# Mutating a nanobody against a Microbacteriaceae monooxygenase

The target is an antibiotic biosynthesis monooxygenase from Microbacteriaceae.

Target sequence: MPDSADPVTLIATFRAQQGQGSTVMSLISAYGEVVRAEPGNIFFDIYTDRDDSHAFVIIERYQNHDAFQQHLGGAAGAEFNSHLGPLIEGDGSELQFLRMAP

Starting nanobody, numbered sequentially along the chain: EVQLLESGGGLVQPGGSLRLSCAASGRTDSNYALAWFRQAPGKERELVSEIITSDLITYADSVKGRFTISRDNSKNTLYLQMNSLKPEDTAVYYCNAKRLLLGDYIEYWGQGTLVTVSS

Here is the predicted structure of the unmutated complex.
């Protein structure tokens, strides 16, 4: 059973540095429009934590492994991360890959 | 920062087997995609196999059914089991790690290990 044909679902998290929440929201919102236009993207949903407006949670799904790989290789993502990096805590976003429950 | 060190290369006859290992220093948790690439003389470097989780694995068509990628998180080590080796598998094999980001990655390379398959 080829795992590369199954949809890829993941959570991405990061925390904006103090005072950068609005700037980060603008950046991720603009990037989200580009991602949702990718043929292989199923959804790209942006959230912040109810108790911490600087804590971002993005829930993403791609049609299959190839679609996810094409998403990672895109120039828009590289540009987005060059702008995002200085505005968030830590050394980058954290990803958690998910398995759909039966 | 991740440093990668490959081992297990060598000379083998066609039909033989080798197991490559890549020891990672530093933390390579679930945020990393780990991979093997190879480069034969006069050719461009090509992806052999990549693993993100145990069920997100990619193989080049030329190695499917013969090569198996795996990772052992307790030893922080990536493996490539190569069976039914052919002369065209002769190449320098490189370990690769990508620290995955939202829509991008940071890439790290090992120094490579030579695999020679000769009749």
């Amino acid at each position: 059973m080829p795992d590369s044909a199954d949809p890829v679902t993941l959570i991405a998290t990061f925390r904006a540095q103090q005072g950068q929440g609005s700037t980060v929201m603008s950046l991720i919102s603009a990037y989200g429009e580009v991602v949702r236009a990718e043929p292989g993207n199923i959804f790209f949903d942006i959230y912040t934590d109810r108790d911490d407006s600087h804590a971002f949670v993005i829930i993403e799904r791609y049609q299959n492994h190839d679609a996810f790989q094409q998403h990672l290789g895109g120039a828009a993502g590289a540009e987005f991360n060059s702008h995002l990096g200085p505005l968030i805590e830590g050394d980058g976003s954290e990803l958690q890959f998910l398995r759909m429950a039966p | 920062e991740v440093q990668l060190l490959e081992s297990g290369g060598g000379l083998v006859q066609p039909g033989g087997s080798l197991r490559l290992s890549c020891a990672a220093s530093g933390r390579t948790d679930s945020n990393y995609a780990l991979a093997w690439f190879r480069q034969a003389p006069g050719k461009e470097r090509e992806l052999v196999s990549e693993i993100i989780t145990s069920d997100l694995i990619t193989y080049a068509d030329s190695v499917k059914g013969r090569f198996t990628i795996s990772r052992d998180n307790s030893k922080n080590t990536l493996y490539l089991q190569m069976n039914s080796l052919k002369p065209e598998d002769t190449a320098v094999y490189y370990c690769n790690a990508k620290r995955l980001l939202l829509g991008d990655y940071i890439e790290y390379w090992g120094q490579g290990t030579l695999v020679t398959v000769s009749s």

All structures and effects on binding described here are computed predictions, not laboratory measurements.

Step 1. D55N, L101M and L102K together are predicted to be severely damaging, so the starting design stays. In that design, D55 in CDR2 forms a salt bridge with target R99, and L101 in CDR3 lies against target N81 and G92. L102 fills a pocket lined by target A12, F44, I58 and F80. The variant cannot be placed reliably. Burying a lysine or losing the salt bridge could each be responsible.

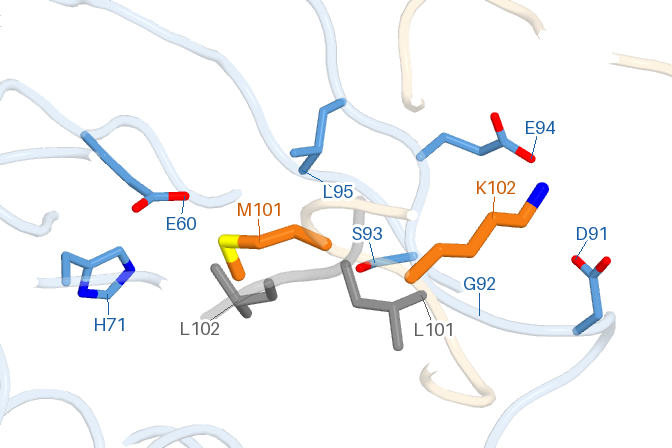
L102K and L101M are overlaid on the earlier pose, with old side chains gray, new ones orange, and target residues including E60, H71 and G92 blue. These views use one predicted model apiece and draw its polar contacts as dashes; the text follows the consensus of the predictions, so the two can differ.

Step 2. L100V alone is predicted to be highly damaging and is dropped. This CDR3 leucine rests on target strand residues L95 and F97, whereas valine touches target L72 and L95. The shorter, beta-branched side chain seems unable to reach the phenylalanine, so being hydrophobic is apparently not enough here.

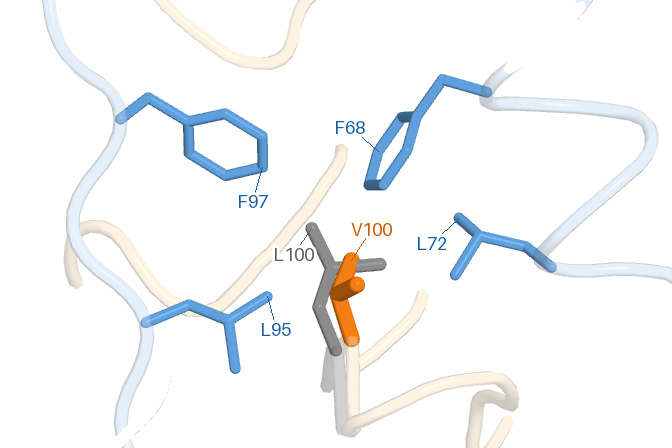
L100V is shown with target F68, L72, L95 and F97.

Step 3. L102E is predicted to be advantageous and gives the best design so far. Like leucine, glutamate contacts target F44 and F80 and makes backbone hydrogen bonds to target N81 and S93. Its side chain adds hydrogen bonds to target Y31 and H71. The pocket thus offers polar partners, which probably repay the cost of bringing a carboxylate near target E60.

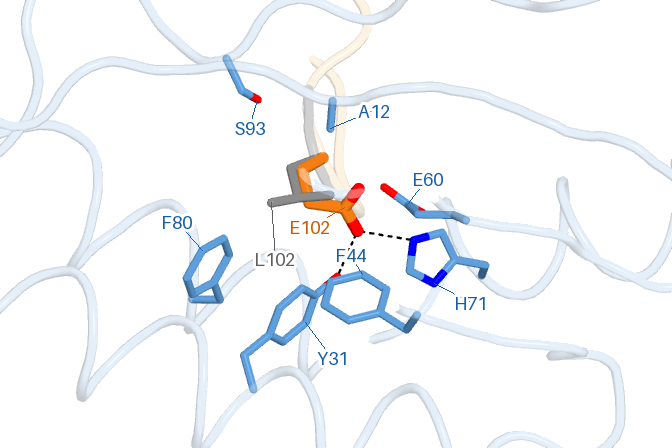
L102E sits among target Y31, F44, E60, H71 and F80.

Step 4. The combination of N31S, I57V and T58I is predicted to be severely damaging and is discarded. N31 in CDR1 hydrogen-bonds to target E94 and the backbone of target L95, T58 in CDR2 bonds to target H65, and I57 has no lasting contact. The variant has no dependable pose. Shortening residue 31 and removing the hydroxyl at 58 may disrupt those bonds, but the effects cannot be separated.

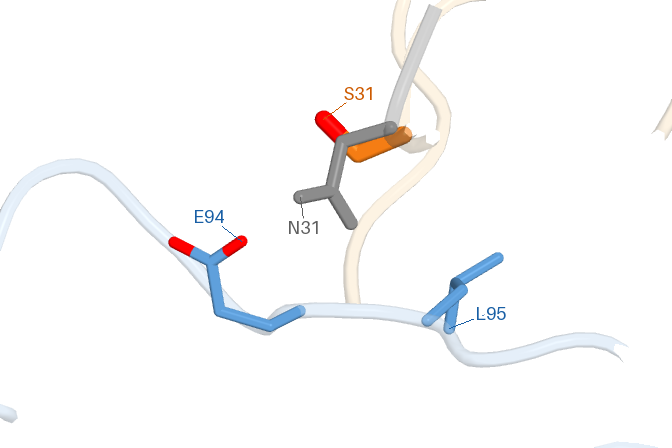
N31S is overlaid on the earlier pose beside target E94 and L95.

Step 5. L101Y, E102L and D104S are predicted to be tolerated, leaving things about level, and the step 3 design stays. Tyrosine keeps the contact with target G92 but not N81. L102 gives up the bonds to target Y31 and H71 for its original hydrophobic packing. At CDR3 position 104, aspartate leans on target A78 and N81, while serine hydrogen-bonds to the latter. A loss at 102 may be offset by a gain at 104.

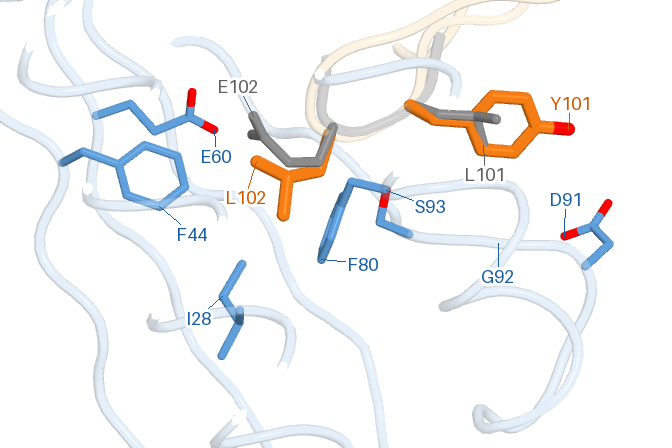
E102L and L101Y appear with target F44, E60, F80 and G92.

Step 6. N31R, I52V and I57T are predicted to be damaging and are not kept. Arginine replaces the hydrogen bonds of N31 with salt bridges to target D91 and E94, while binder R27 loses its own bridge to target E94. Position 52 in CDR2 still touches target F97, and 57 still has no stable partner. The new charge pairs may partly just displace an existing one, though the contacts do not fully explain the decline.

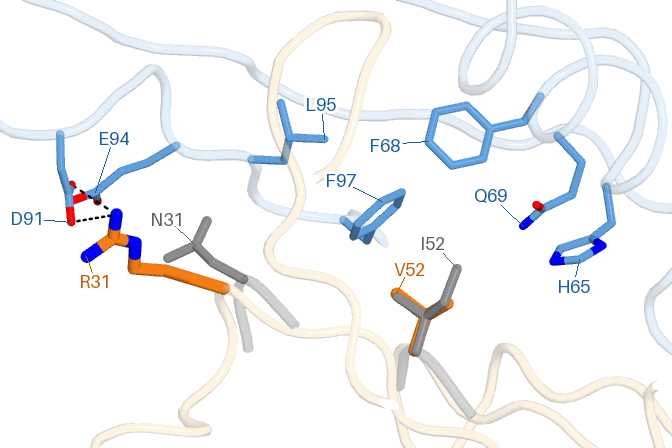
N31R and I52V are drawn with target D91, E94, L95 and F97.

Step 7. L56M, T58Y and K98R are predicted to be advantageous, and all three are carried forward. In CDR2, methionine retains leucine's contacts with target V8 and F97 but not H65. Tyrosine trades threonine's hydrogen bond to target H65 for packing against that histidine and target M1 and D3. In CDR3, R98 hydrogen-bonds to target Q69, where lysine had no steady partner. The broader aromatic surface and the new bond are both plausible gains, even though binder R27 loses its bridge to target E94 and binder R99 its bond to target S93.

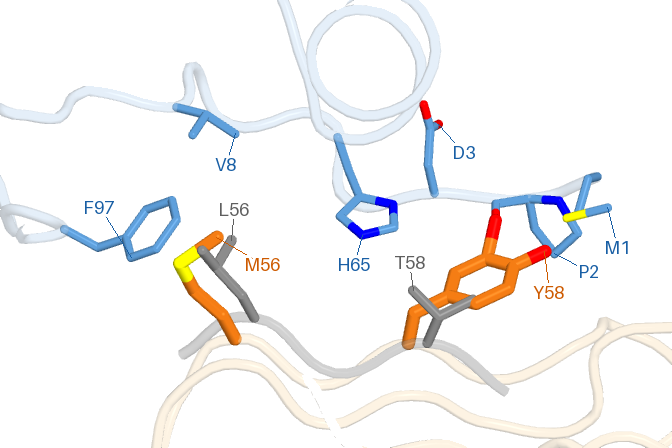
L56M and T58Y are shown near target M1, D3, V8, H65 and F97.

Step 8. Y58T, E102P and D104G are predicted to be strongly damaging, so the step 7 design stands. Threonine only grazes target H65, and glycine gives up most of the packing at 104. Proline contacts target F14, L84 and S93 in place of glutamate's pocket partners. It has neither a carboxylate nor a backbone NH, which fits the loss of hydrogen bonds to target Y31, H71 and S93. Any of these changes could contribute.

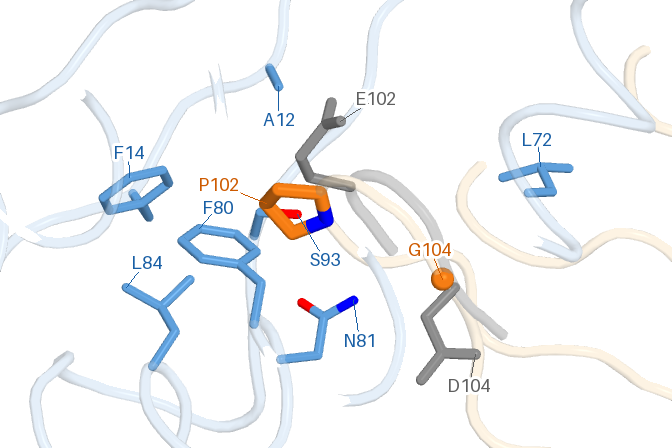
E102P and D104G appear with target F14, L72, N81, L84 and S93.

Step 9. Y59G, L100V and D104N are predicted to be severely damaging and are set aside. No reliable pose emerges to replace the packing of L100 on target L95 and F97, or of D104 on target A78 and N81. Given step 2, L100V may be enough to account for this. Y59 has no regular target contact, but glycine there might loosen the nanobody's own structure.

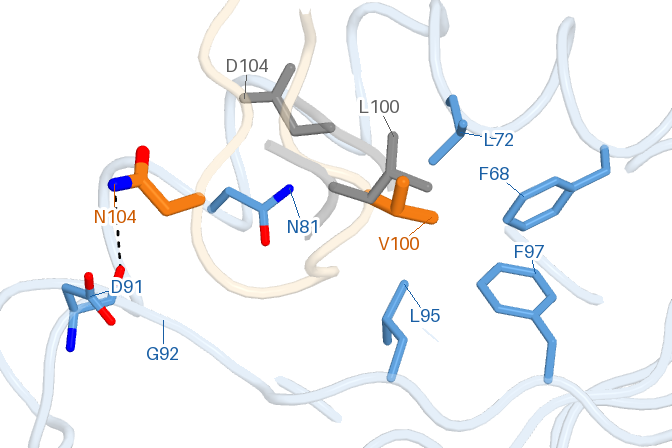
L100V and D104N are drawn with target L72, N81, L95 and F97.

Step 10. T28I, D104S and I106V are predicted to be advantageous, making this the best design so far. S104 exchanges aspartate's packing for a hydrogen bond to the target helix residue N81, as in step 5. Positions 28 and 106 have no persistent target contact before or after. Elsewhere, E102 gains contact with target A12, and N31 loses its hydrogen bonds to target E94 and L95. The serine bond is an appealing explanation, but no variant isolates it.

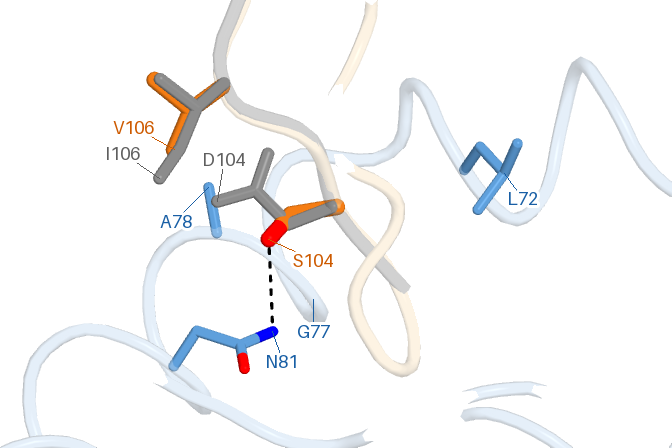
D104S and I106V are shown with target L72, G77, A78 and N81.

Step 11. On its own, L100K is predicted to be highly damaging and is rejected. Leucine covers target L95 and F97, and with lysine the nanobody finds no convincing placement. Lysine has the length that valine lacks, but its charge presumably suits this nonpolar patch poorly.

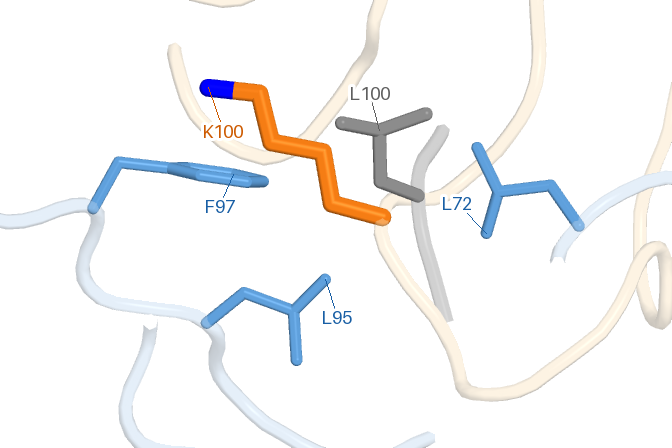
L100K appears beside target L72, L95 and F97.

Step 12. Together, N31F, L100N and E102V are predicted to be severely damaging and are dropped. The pose becomes uncertain, so only the old contacts offer clues. Phenylalanine puts a bulky ring where N31 meets target E94, and asparagine offers a polar group to target L95 and F97. Valine cannot make glutamate's bonds to target Y31 and H71. All three are plausible liabilities.

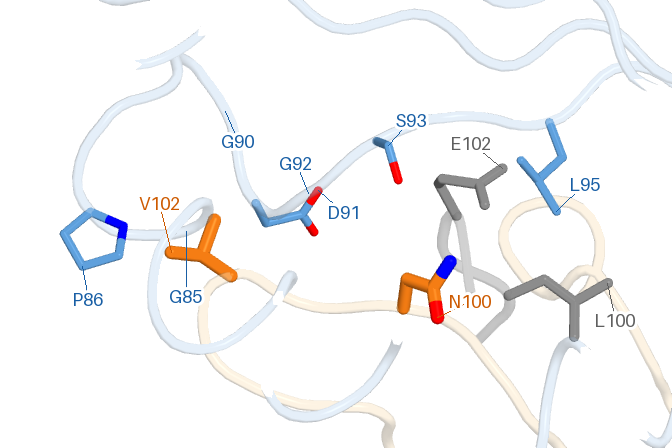
E102V and L100N are overlaid on the earlier pose with target D91, G92, S93 and L95.

Step 13. I52L, D55S and R99G are predicted to be strongly damaging, leaving the step 10 design in place. There, I52 touches target F97 and D55 pairs with target R99. The binder's own R99, in CDR3, forms a salt bridge with target D91 and a hydrogen bond to the backbone of target S93. The variant has no trustworthy pose, perhaps because both charge pairs are removed at once.

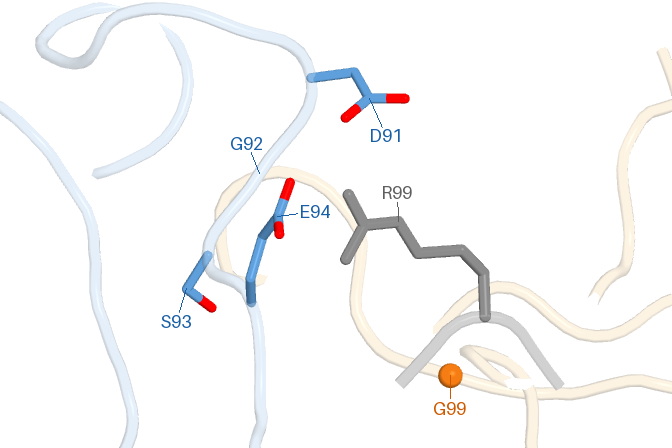
Binder R99G is overlaid on the earlier pose near target D91, G92, S93 and E94.

Step 14. L101Y is predicted to be tolerated, with essentially no change, and is not adopted. Leucine touches target N81 and G92, and tyrosine only the glycine. Together with step 5, this suggests that the position has room for a ring but gains nothing from it.

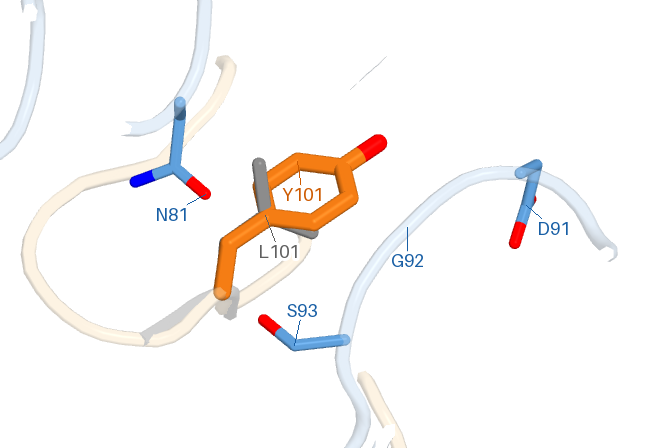
L101Y is shown with target N81, D91, G92 and S93.

Step 15. M56L, Y58T and E102L, all returns to starting residues, are predicted to be highly damaging and are discarded. Position 56 keeps its contacts with target V8 and F97. Position 58 swaps packing on target S4 and H65 for a hydrogen bond to the histidine, and 102 loses its bonds to target Y31 and H71. Binder N31 and R99 regain polar contacts with target E94, evidently without compensating. The contacts point to 58 and 102, although L102 is tolerated in the different setting of step 5.

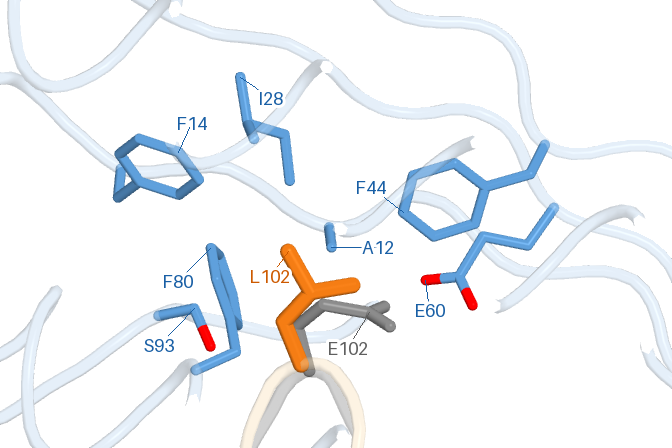
E102L sits among target A12, F44, E60, F80 and S93.

Step 16. N31R, I52T and T53F are predicted to be severely damaging and are not kept. R31 forms a salt bridge with target E94, while CDR2 rearranges. Before, I52 and T53 both rest on target F97. Now F53 spreads across target V8, H65, F68, Q69 and F97, and T52 moves to target H65. M56 leaves target V8 and F97, and D55 loses target R99. The large ring may win its contacts by displacing its neighbours.

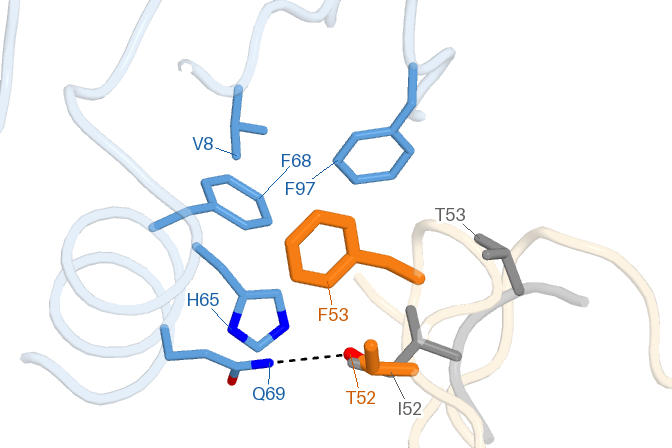
T53F and I52T are shown with target V8, H65, F68, Q69 and F97, with the old binder overlaid on the new pose.

Step 17. The single mutation R99Y is predicted to be strongly damaging and is rejected. Arginine ties CDR3 to target D91 and the backbone of target S93, and with tyrosine the complex is no longer well defined. A neutral ring cannot replace the salt bridge, which suggests that losing this arginine also matters in step 13.

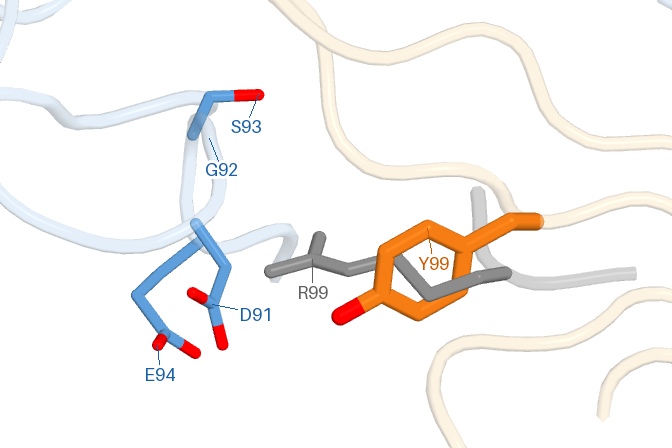
Binder R99Y appears beside target D91, G92, S93 and E94.

Step 18. R99Y, E102Y and G103I are predicted to be severely damaging and are dropped. No credible pose is found, and R99Y alone could explain that. In addition, tyrosine may crowd the pocket where E102 bonds to target Y31 and H71. G103 skims target residues including H71, L72, G77 and N81, probably leaving little room for isoleucine.

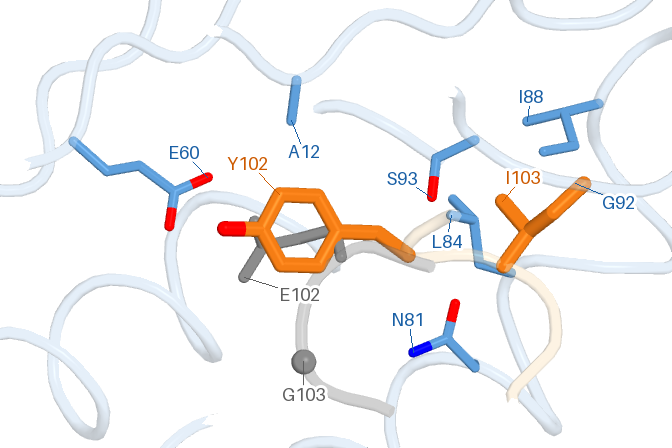
E102Y and G103I are overlaid on the earlier pose with target A12, E60, N81, L84 and S93.

The best design overall comes from step 10 and carries T28I, L56M, T58Y, K98R, L102E, D104S and I106V. It is predicted to be a large improvement on the starting nanobody.

Final sequence: EVQLLESGGGLVQPGGSLRLSCAASGRIDSNYALAWFRQAPGKERELVSEIITSDMIYYADSVKGRFTISRDNSKNTLYLQMNSLKPEDTAVYYCNARRLLEGSYVEYWGQGTLVTVSS

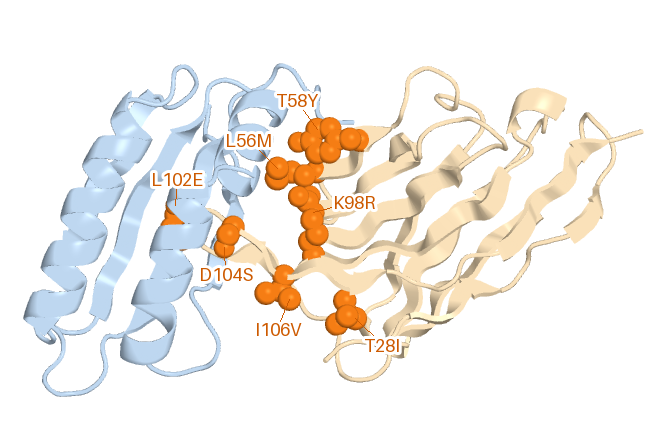
The final complex has the target in pale blue and the binder in pale orange, with side chains that differ from the start as orange spheres.

For this target, the predictions favor a CDR3 with arginine at 99 to pair with target D91, leucine at 100 to cover target L95 and F97, and glutamate at 102 to reach target Y31 and H71 within a largely hydrophobic pocket. Single mutations support each of these choices, and show that 101 accepts leucine or tyrosine.

The remaining preferences come from grouped mutations and are less certain. They are arginine at 98 for target Q69, glycine at 103, and serine at 104 for target N81. In CDR2, they are modest side chains at 52 and 53 and methionine at 56 around target F97, aspartate at 55 for target R99, and tyrosine at 58 against target H65. The predictions argue against removing the binder's R99 or putting a shorter or charged residue at 100. More tentatively, they disfavor lysine or proline at 102 and bulky residues at 53 or 103.